The target was a protein from Eubacteriales containing an Activator of Hsp90 ATPase homologue 1/2-like C-terminal domain, and the sequence used may be just one domain of it. The site combined a helical stretch, the loop following it, and nearby strands and loops, offering hydrophobic side chains alongside lysines and other polar groups.

Target sequence: MKTCVVTATYGCAPNKVWLYMTNPTLNSWNPTVASAEVDLEGMHIVEKNKDGTTTDIHFDKLDKPRRISCTFTRGKIRGAFTAILLGSADSTSLECTLDVEGLGLFAKPQKKLEEYLETLRKVLGD

The binder was a nanobody, which started as: QVQLQESGGGLVQAGGSLRLSCAASGSNISDAPVGWYRQAPGKQREFVAISYGDVLEYAGSVKGRFTISRDNAKNTVYLQMNSLEPEDTAVYYCNVNIRLRLYWGQGTQVTVSA

The predicted pose of the binder on its target:
């Protein structure tokens, strides 16, 4: 198991950051995701990625807009992700914790998380 | 059970205005993301606007012309559509996301003639 902690600051309110991170109907912001579906039982999102893989995401805590907590699987990769959002109308401080297993020898999970957060920055117009 | 009922669609000439309503029953939607989507004949459903707390987001094609708003006392979300163009012709749907479960309305037809 590898654990990564990455922080970011965005020039928008926590509600906006939270919405883009959790709402499956805003599927155009993440360039790796082709579509997303919600299981009718709720708290579960299936992302179909452009490279043909799928990511199953199960949310275990949603404390809007302050906290996201989920587990995920993507092939042999599995893990847990927690995001804590703090801020005001004009800024959000985001702290992400990623615990992951099943990575290859040359995988760089912290770099991938940093890239995800930078992609999110561009979508938020920061 | 959660139910959404869209209303306010119709036929309008280009340049005109319409106000769509999405009335919810079975759950309070004031703290939930509520969005408007549309589907033109032969096309996939596309995003129009979404409201969540203090966040309002619009598709680029409608920004400046459409405004989403809420009346929480009536458990209702509105879409004010101004400066309508023939390309806005579609069935308009609302949805609500309650704890990551999506509920959709049946849609209301908007037709914009030249």
């Amino acid at each position: 198991m590898k654990t990564c902690v990455v922080t970011a600051t965005y020039g928008c309110a926590p509600n906006k950051v939270w919405l883009y991170m959790t709402n499956p109907t805003l599927n155009s912001w993440n360039p790796t995701v082709a579509s997303a579906e919600v299981d009718l039982e709720g708290m579960h999102i299936v992302e179909k990625n452009k490279d043909g893989t799928t990511t199953d995401i199960h949310f275990d805590k949603l404390d809007k807009p302050r906290r996201i907590s989920c587990t995920f699987t993507r092939g042999k990769i599995r893990g847990a992700f927690t995001a804590i959002l703090l801020g005001s109308a004009d800024s959000t401080s985001l702290e992400c914790t990623l615990d992951v297993e099943g990575l290859g020898l040359f995988a760089k999970p912290q770099k991938k998380l940093e890239e995800y957060l930078e992609t999110l920055r561009k979508v938020l117009g920061d | 059970q959660v139910q959404l009922q869209e209303s306010g669609g119709g036929l309008v000439q280009a340049g005109g205005s319409l106000r769509l309503s999405c009335a919810a029953s079975g759950s309070n939607i004031s703290d939930a993301p509520v969005g408007w989507y549309r589907q033109a004949p032969g096309k996939q459903r596309e995003f129009v606007a979404i409201s969540y707390g203090d966040v309002l987001e619009y598709a680029g094609s409608v920004k400046g012309r459409f405004t989403i708003s809420r009346d929480n006392a009536k458990n209702t979300v509105y879409l004010q559509m101004n400066s309508l163009e023939p390309e806005d012709t579609a069935v308009y749907y609302c949805n609500v996301n309650i704890r990551l479960r999506l509920y959709w309305g049946q849609g209301t037809q908007v037709t914009v003639s030249a």

Numbering is sequential along each chain and follows no antibody scheme. All structures and binding effects were computed rather than measured, and could be mistaken.

At the start, CDR1 and CDR2 met the target's N15–Y20 helix and K64, while framework residues Y37 and F47 covered target T25 and L26. CDR3 reached across to target V38, L40, M43, F59 and L62. Each round edited the template, meaning the best design up to that point.

## Round 1: V55F

The V55F edit was predicted to reduce binding relative to the template. V55, in CDR2, had rested against N15 and K16 of the target helix. The variant could not be placed reliably, so its contacts are unknown, though an aromatic ring may simply be too bulky there. The template kept valine.

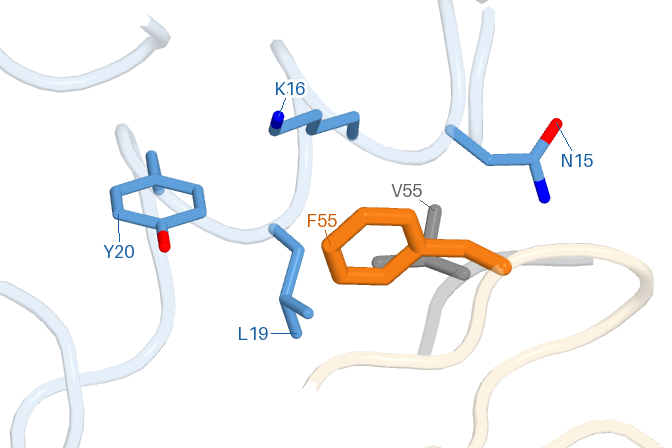
V55F beside target N15, K16, L19 and Y20, with the old side chain in gray, the new one in orange and target residues in blue. These views use one predicted model apiece and draw its polar contacts as dashes; some don't hold up in repeat predictions, and the text doesn't count them.

## Round 2: I50M/Y52E

The predicted affinity with I50M/Y52E trailed that of the template. In CDR2, I50 had contacted target L19, and Y52 had spanned target N15, W18, L19 and K64. Again there was no trustworthy model of the complex. Replacing a broad ring with a carboxylate beside hydrophobic residues could be costly, but the two edits were not separated. Both were dropped.

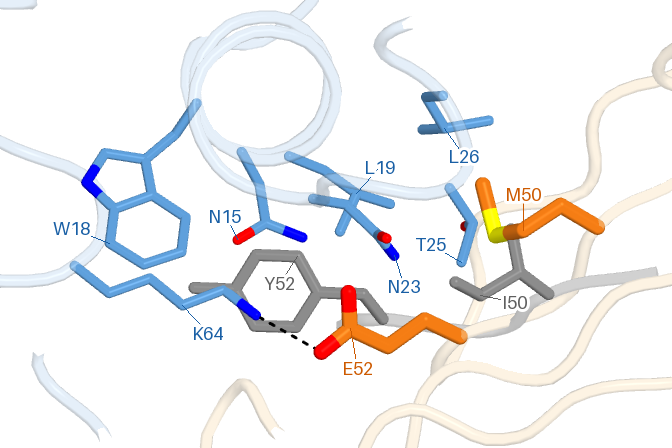
I50M/Y52E with nearby target residues, including N15, W18, L19 and K64.

## Round 3: L100I

Swapped into the template, L100I greatly boosted predicted binding. L100, in CDR3, had sat against target M43, F59 and L62. Isoleucine kept those partners and added target T22 and I45, while the binder's R99 settled against target M43 and made a backbone-to-backbone hydrogen bond with it. The two isomers differ in where they branch, so the gain probably came from shape: a better fit to this hydrophobic patch, and perhaps a more extended backbone suited to pairing with the target. L100I was carried forward.

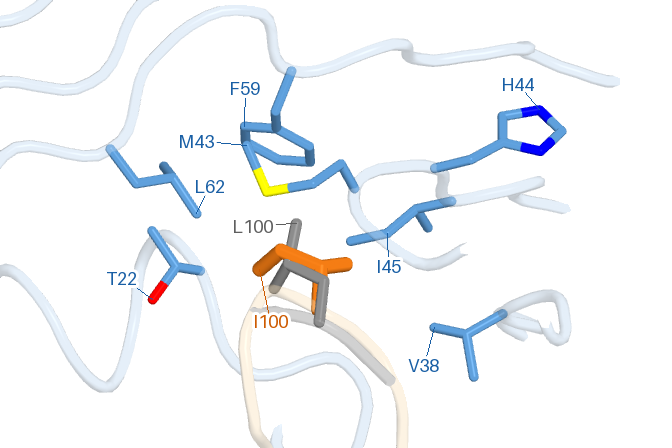
L100I among target T22, M43, I45, F59 and L62.

## Round 4: A32L/R99Y

The A32L/R99Y variant showed sharply reduced binding in the prediction. In CDR1, leucine at 32 only grazed target K64, as alanine had. Tyrosine at 99 gave up both the hydrogen bond and the packing with target M43, leaving a marginal contact with L62. Binder Y52, D54 and I100 also lost contact with target W18, N15 and T22, respectively. The larger local change was at 99, although neither edit was tested alone. The template stood.

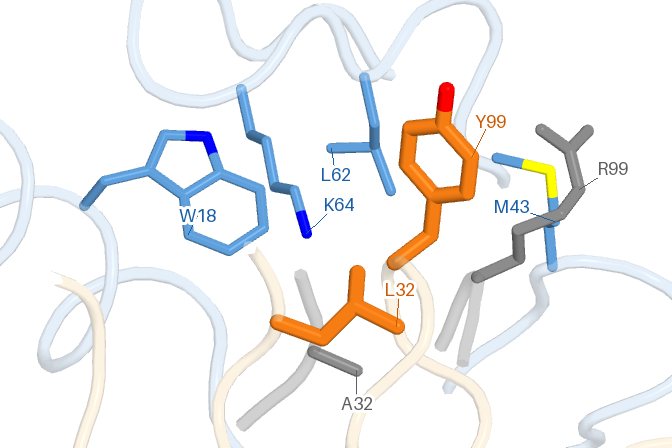
A32L/R99Y near target W18, M43, L62 and K64.

## Round 5: E57D/N97S

The computed affinity with E57D/N97S fell far short of the template's. E57, in CDR2, had lain against target K16 and Y20, forming a salt bridge with the first and a hydrogen bond with the second. Aspartate, a methylene shorter, kept only the hydrogen bond. In CDR3, N97 had skimmed target T22, N23 and P24, and serine skimmed just N23. Binder R99 also came away from target M43. Insufficient reach at 57 is a plausible contributor, but the serine may share the blame. Neither edit was kept.

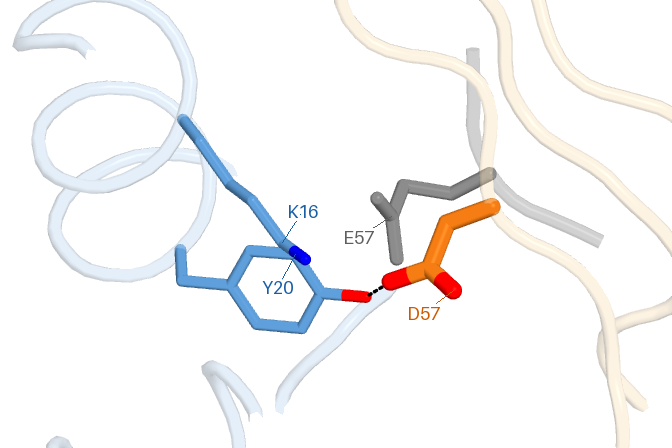
E57D opposite target K16 and Y20.

## Round 6: A32D/N97F

Introduced together, A32D/N97F improved predicted binding. Aspartate at 32 turned a glancing contact with target K64 into a salt bridge. Phenylalanine at 97 lay against target W18, T22, N23 and P24, covering a surface that asparagine had scarcely reached. Binder L102 lost a contact with target P24. Charge pairing and burial of an aromatic ring are both reasonable sources of the gain, and this round could not apportion it. Both edits joined the template.

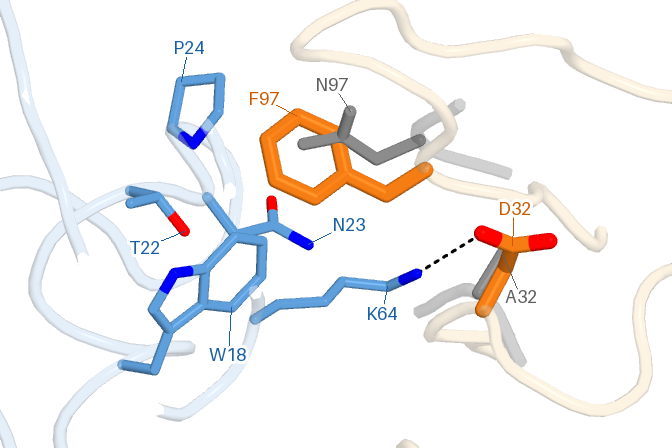
A32D/N97F with target K64, W18, T22, N23 and P24.

## Round 7: D54E/L102D

D54E/L102D was predicted to weaken binding considerably. D54, in CDR2, had hydrogen bonded to target N15, whereas glutamate merely brushed target A89. In CDR3, aspartate at 102 exchanged leucine's packing against target T25 for a hydrogen bond to it. CDR3 gained backbone hydrogen bonds to target E41 and G42, but binder Y37 and E57 lost their bonds to target T25 and Y20, and binder F97 left target W18. The new polar contacts apparently did not compensate for this disruption, whichever edit caused it. Both were discarded.

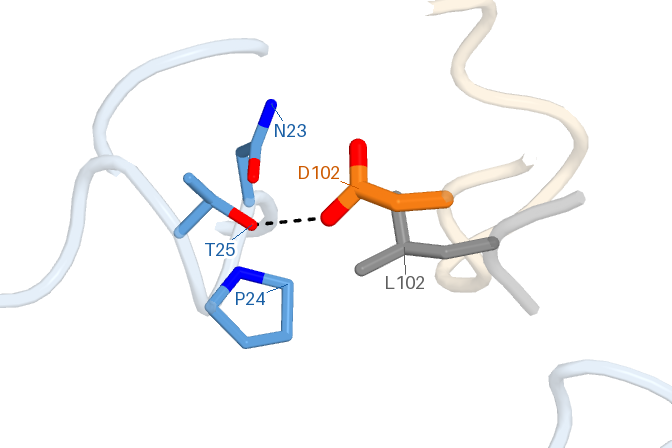
L102D beside target N23, P24 and T25.

## Round 8: V55L

With V55L, the expected affinity was below the template's. Leucine retained valine's contact with target K16 but not with N15. Small gains elsewhere came with the loss of hydrogen bonds from binder D54 to target N15 and from binder R99 to target M43. Taken with V55F, this suggests that a compact side chain fits best against this part of the helix. Valine stayed.

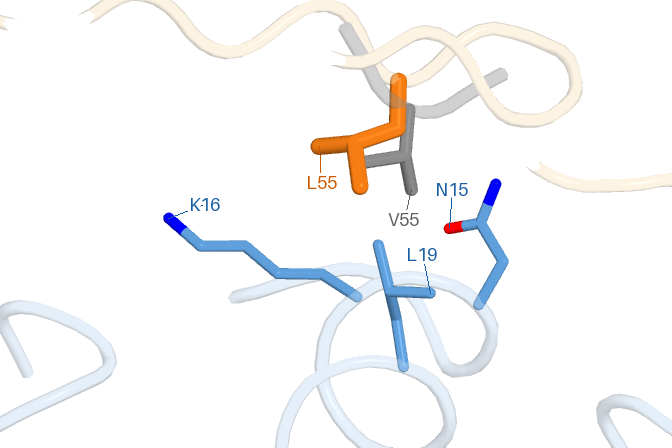
V55L next to target N15, K16 and L19.

## Round 9: D31E

Placed in the template, D31E left predicted binding essentially unchanged. This CDR1 residue made a backbone hydrogen bond to target K64 before and after, which probably explains why side-chain length mattered little. Binder I100 lost its contact with target T22 at no evident cost. The template kept D31.

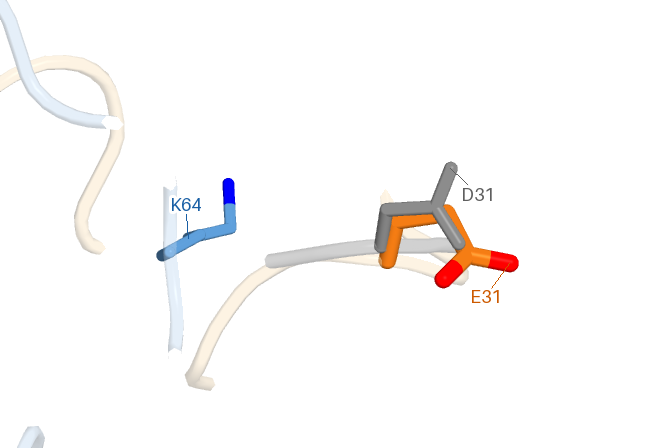
D31E beside target K64.

## Round 10: R99E

The R99E variant improved on the template's predicted binding. Glutamate lay against target M43 and kept the backbone hydrogen bond, just as arginine had, while binder D54 and I100 lost their contacts with target N15 and T22. These contacts do not account for the gain. The charge reversal may have suited the wider electrostatic surroundings, but no new salt bridge appeared. R99E was carried forward.

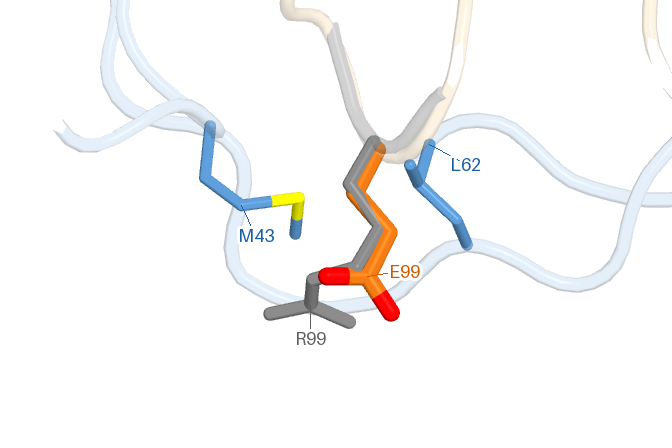
R99E alongside target M43 and L62.

## Round 11: P33V/F97T

The modelled affinity with P33V/F97T lagged far behind the template's. Valine at 33, in CDR1, contacted target L19 as proline had. Threonine at 97 replaced the ring's broad contact with target W18, T22, N23 and P24 by a hydrogen bond to N23. CDR3 also rearranged, with E99 losing its bond to target M43 and I100 leaving target L62 and touching H44. Loss of the ring looked the likelier cause, though removing a proline could also loosen CDR1. The template was unchanged.

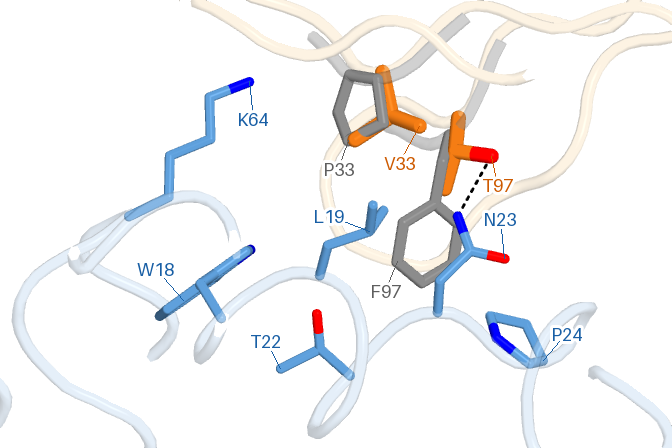
P33V/F97T with target W18, L19, T22, N23 and P24.

## Round 12: D32Y

Substituted into the template, D32Y impaired predicted binding. Tyrosine lay against target K64 but could not form aspartate's salt bridge, and recovery of the hydrogen bond from binder D54 to target N15 did not make up the difference. With only one residue edited, this supported the idea that the lysine is better met by a negative charge than by bulk. D32 was retained.

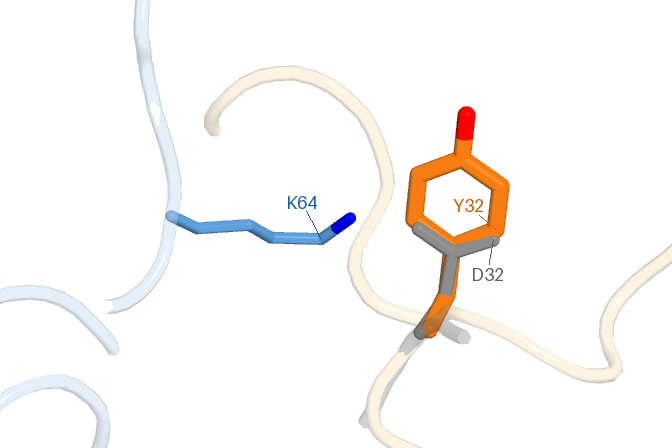
D32Y against target K64.

## Round 13: I100W

The I100W edit cut predicted binding severely. Tryptophan still contacted target M43, F59 and L62, but lost I45 and extended to W18 and T22. Its neighbours suffered: binder F97 lost target W18, and binder E99 lost both its packing and its hydrogen bond with target M43. The indole was probably too large to fit without displacing the loop. With leucine also inferior, this patch seemed to select for shape as well as hydrophobicity. Isoleucine stayed.

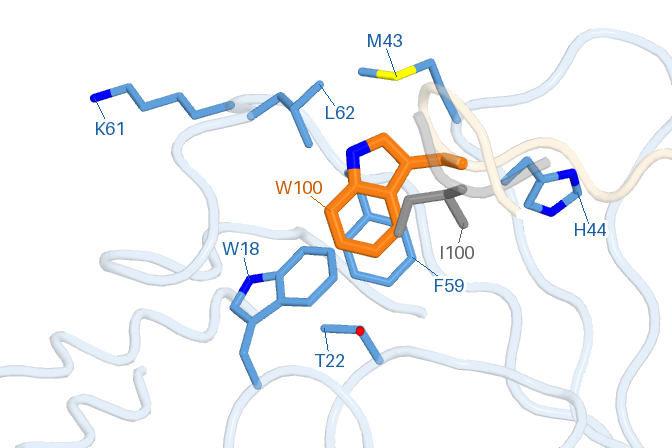
I100W among target W18, T22, M43, F59 and L62.

## Round 14: F97T

The affinity predicted for F97T alone was far below the template's. Threonine touched and hydrogen bonded to target N23, leaving W18, T22 and P24 without the ring, and binder E99 again lost its bond to target M43. This edit was therefore sufficient for a large loss without P33V, whose own effect remained unknown. The phenylalanine probably both buries hydrophobic surface and braces CDR3, and it was kept.

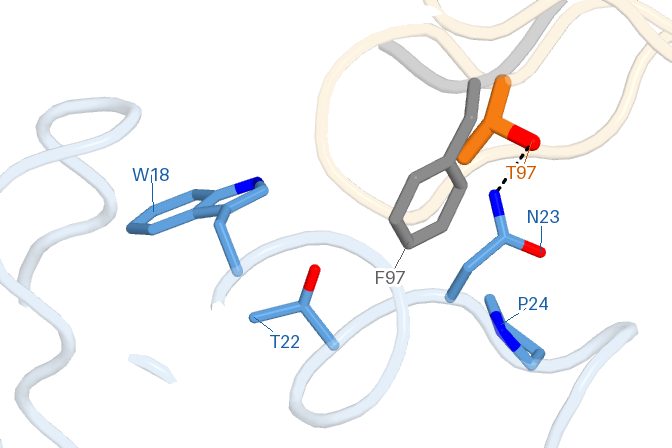
F97T facing target W18, T22, N23 and P24.

## Round 15: E99L

Put into the template, E99L badly impaired computed binding. Leucine lost glutamate's packing and backbone bond with target M43 and made only slight contact with G42 and L62. Binder L102 moved off target V38 and onto P24. Leucine and tyrosine at 99 had now both accompanied loss of the M43 pairing, which arginine and glutamate could support. A flexible, charged side chain may help the loop adopt that position, even though the bond itself belongs to the backbone. E99 remained.

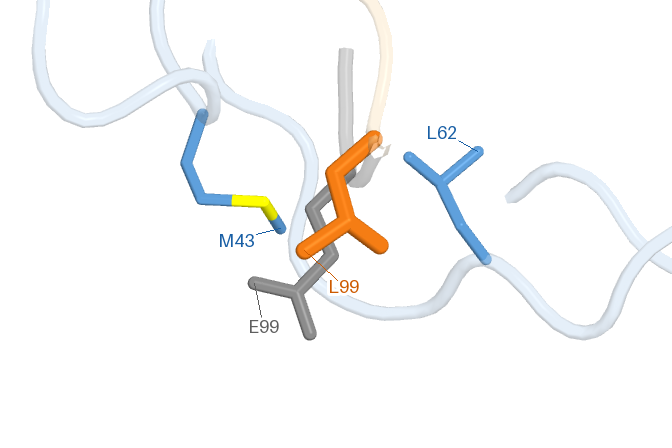
E99L near target M43 and L62.

## Round 16: N95Y

N95Y was predicted to reduce binding greatly. N95, at the base of CDR3, had only just reached target T25. Tyrosine pressed against that threonine and hydrogen bonded to it, but the framework's Y37 lost its own bond to T25. The new ring seems to have competed for an occupied partner, although that exchange alone hardly explains so large a loss. The edit was dropped.

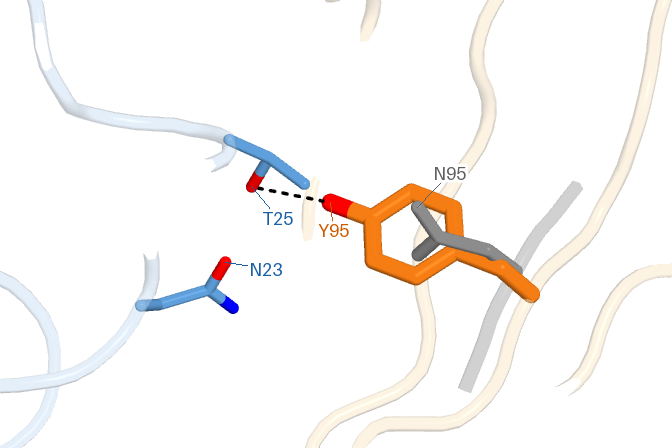
N95Y beside target N23 and T25.

## What the predictions favor

The best design overall was the template from round 10. It carried A32D/N97F/R99E/L100I, had a confidently modelled interface, and was predicted to bind far better than the starting nanobody.

Final sequence: QVQLQESGGGLVQAGGSLRLSCAASGSNISDDPVGWYRQAPGKQREFVAISYGDVLEYAGSVKGRFTISRDNAKNTVYLQMNSLEPEDTAVYYCNVFIEIRLYWGQGTQVTVSA

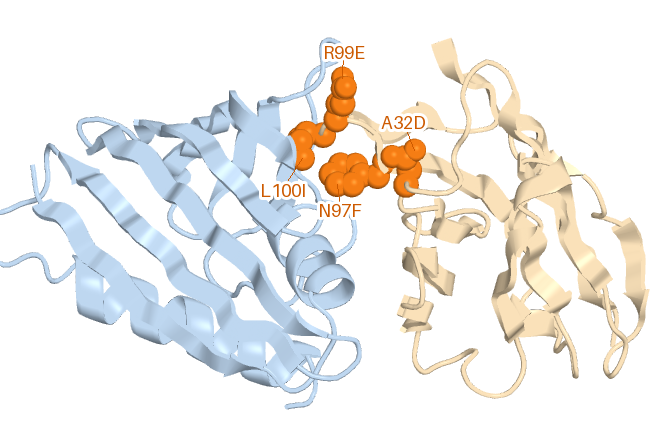
The final complex, with the target in pale blue, the binder in pale orange and side chains that differ from the start as orange spheres.

The predictions favor a closely fitted CDR3. That means an aromatic ring at 97 over target W18 and T22–P24, isoleucine at 100 against target M43, I45, F59 and L62, and a flexible charged residue at 99, preferably glutamate, with its backbone paired to target M43. At the edge of the site, they favor aspartate at 32 for target K64 and a compact valine at 55, while either acidic residue serves at 31.

More tentatively, since they were edited only in pairs, it seems worth keeping I50 and Y52 against the target helix, the full reach of E57 to target K16 and Y20, and L102 against target T25 and V38. Framework Y37 and F47, never edited, complete the cover of target T25 and L26.

The changes to avoid are extra bulk at 55, 95 or 100, a small polar residue at 97, and leucine or probably tyrosine at 99. New hydrogen bonds did not rescue predicted binding when they came at the expense of established packing or an existing bond.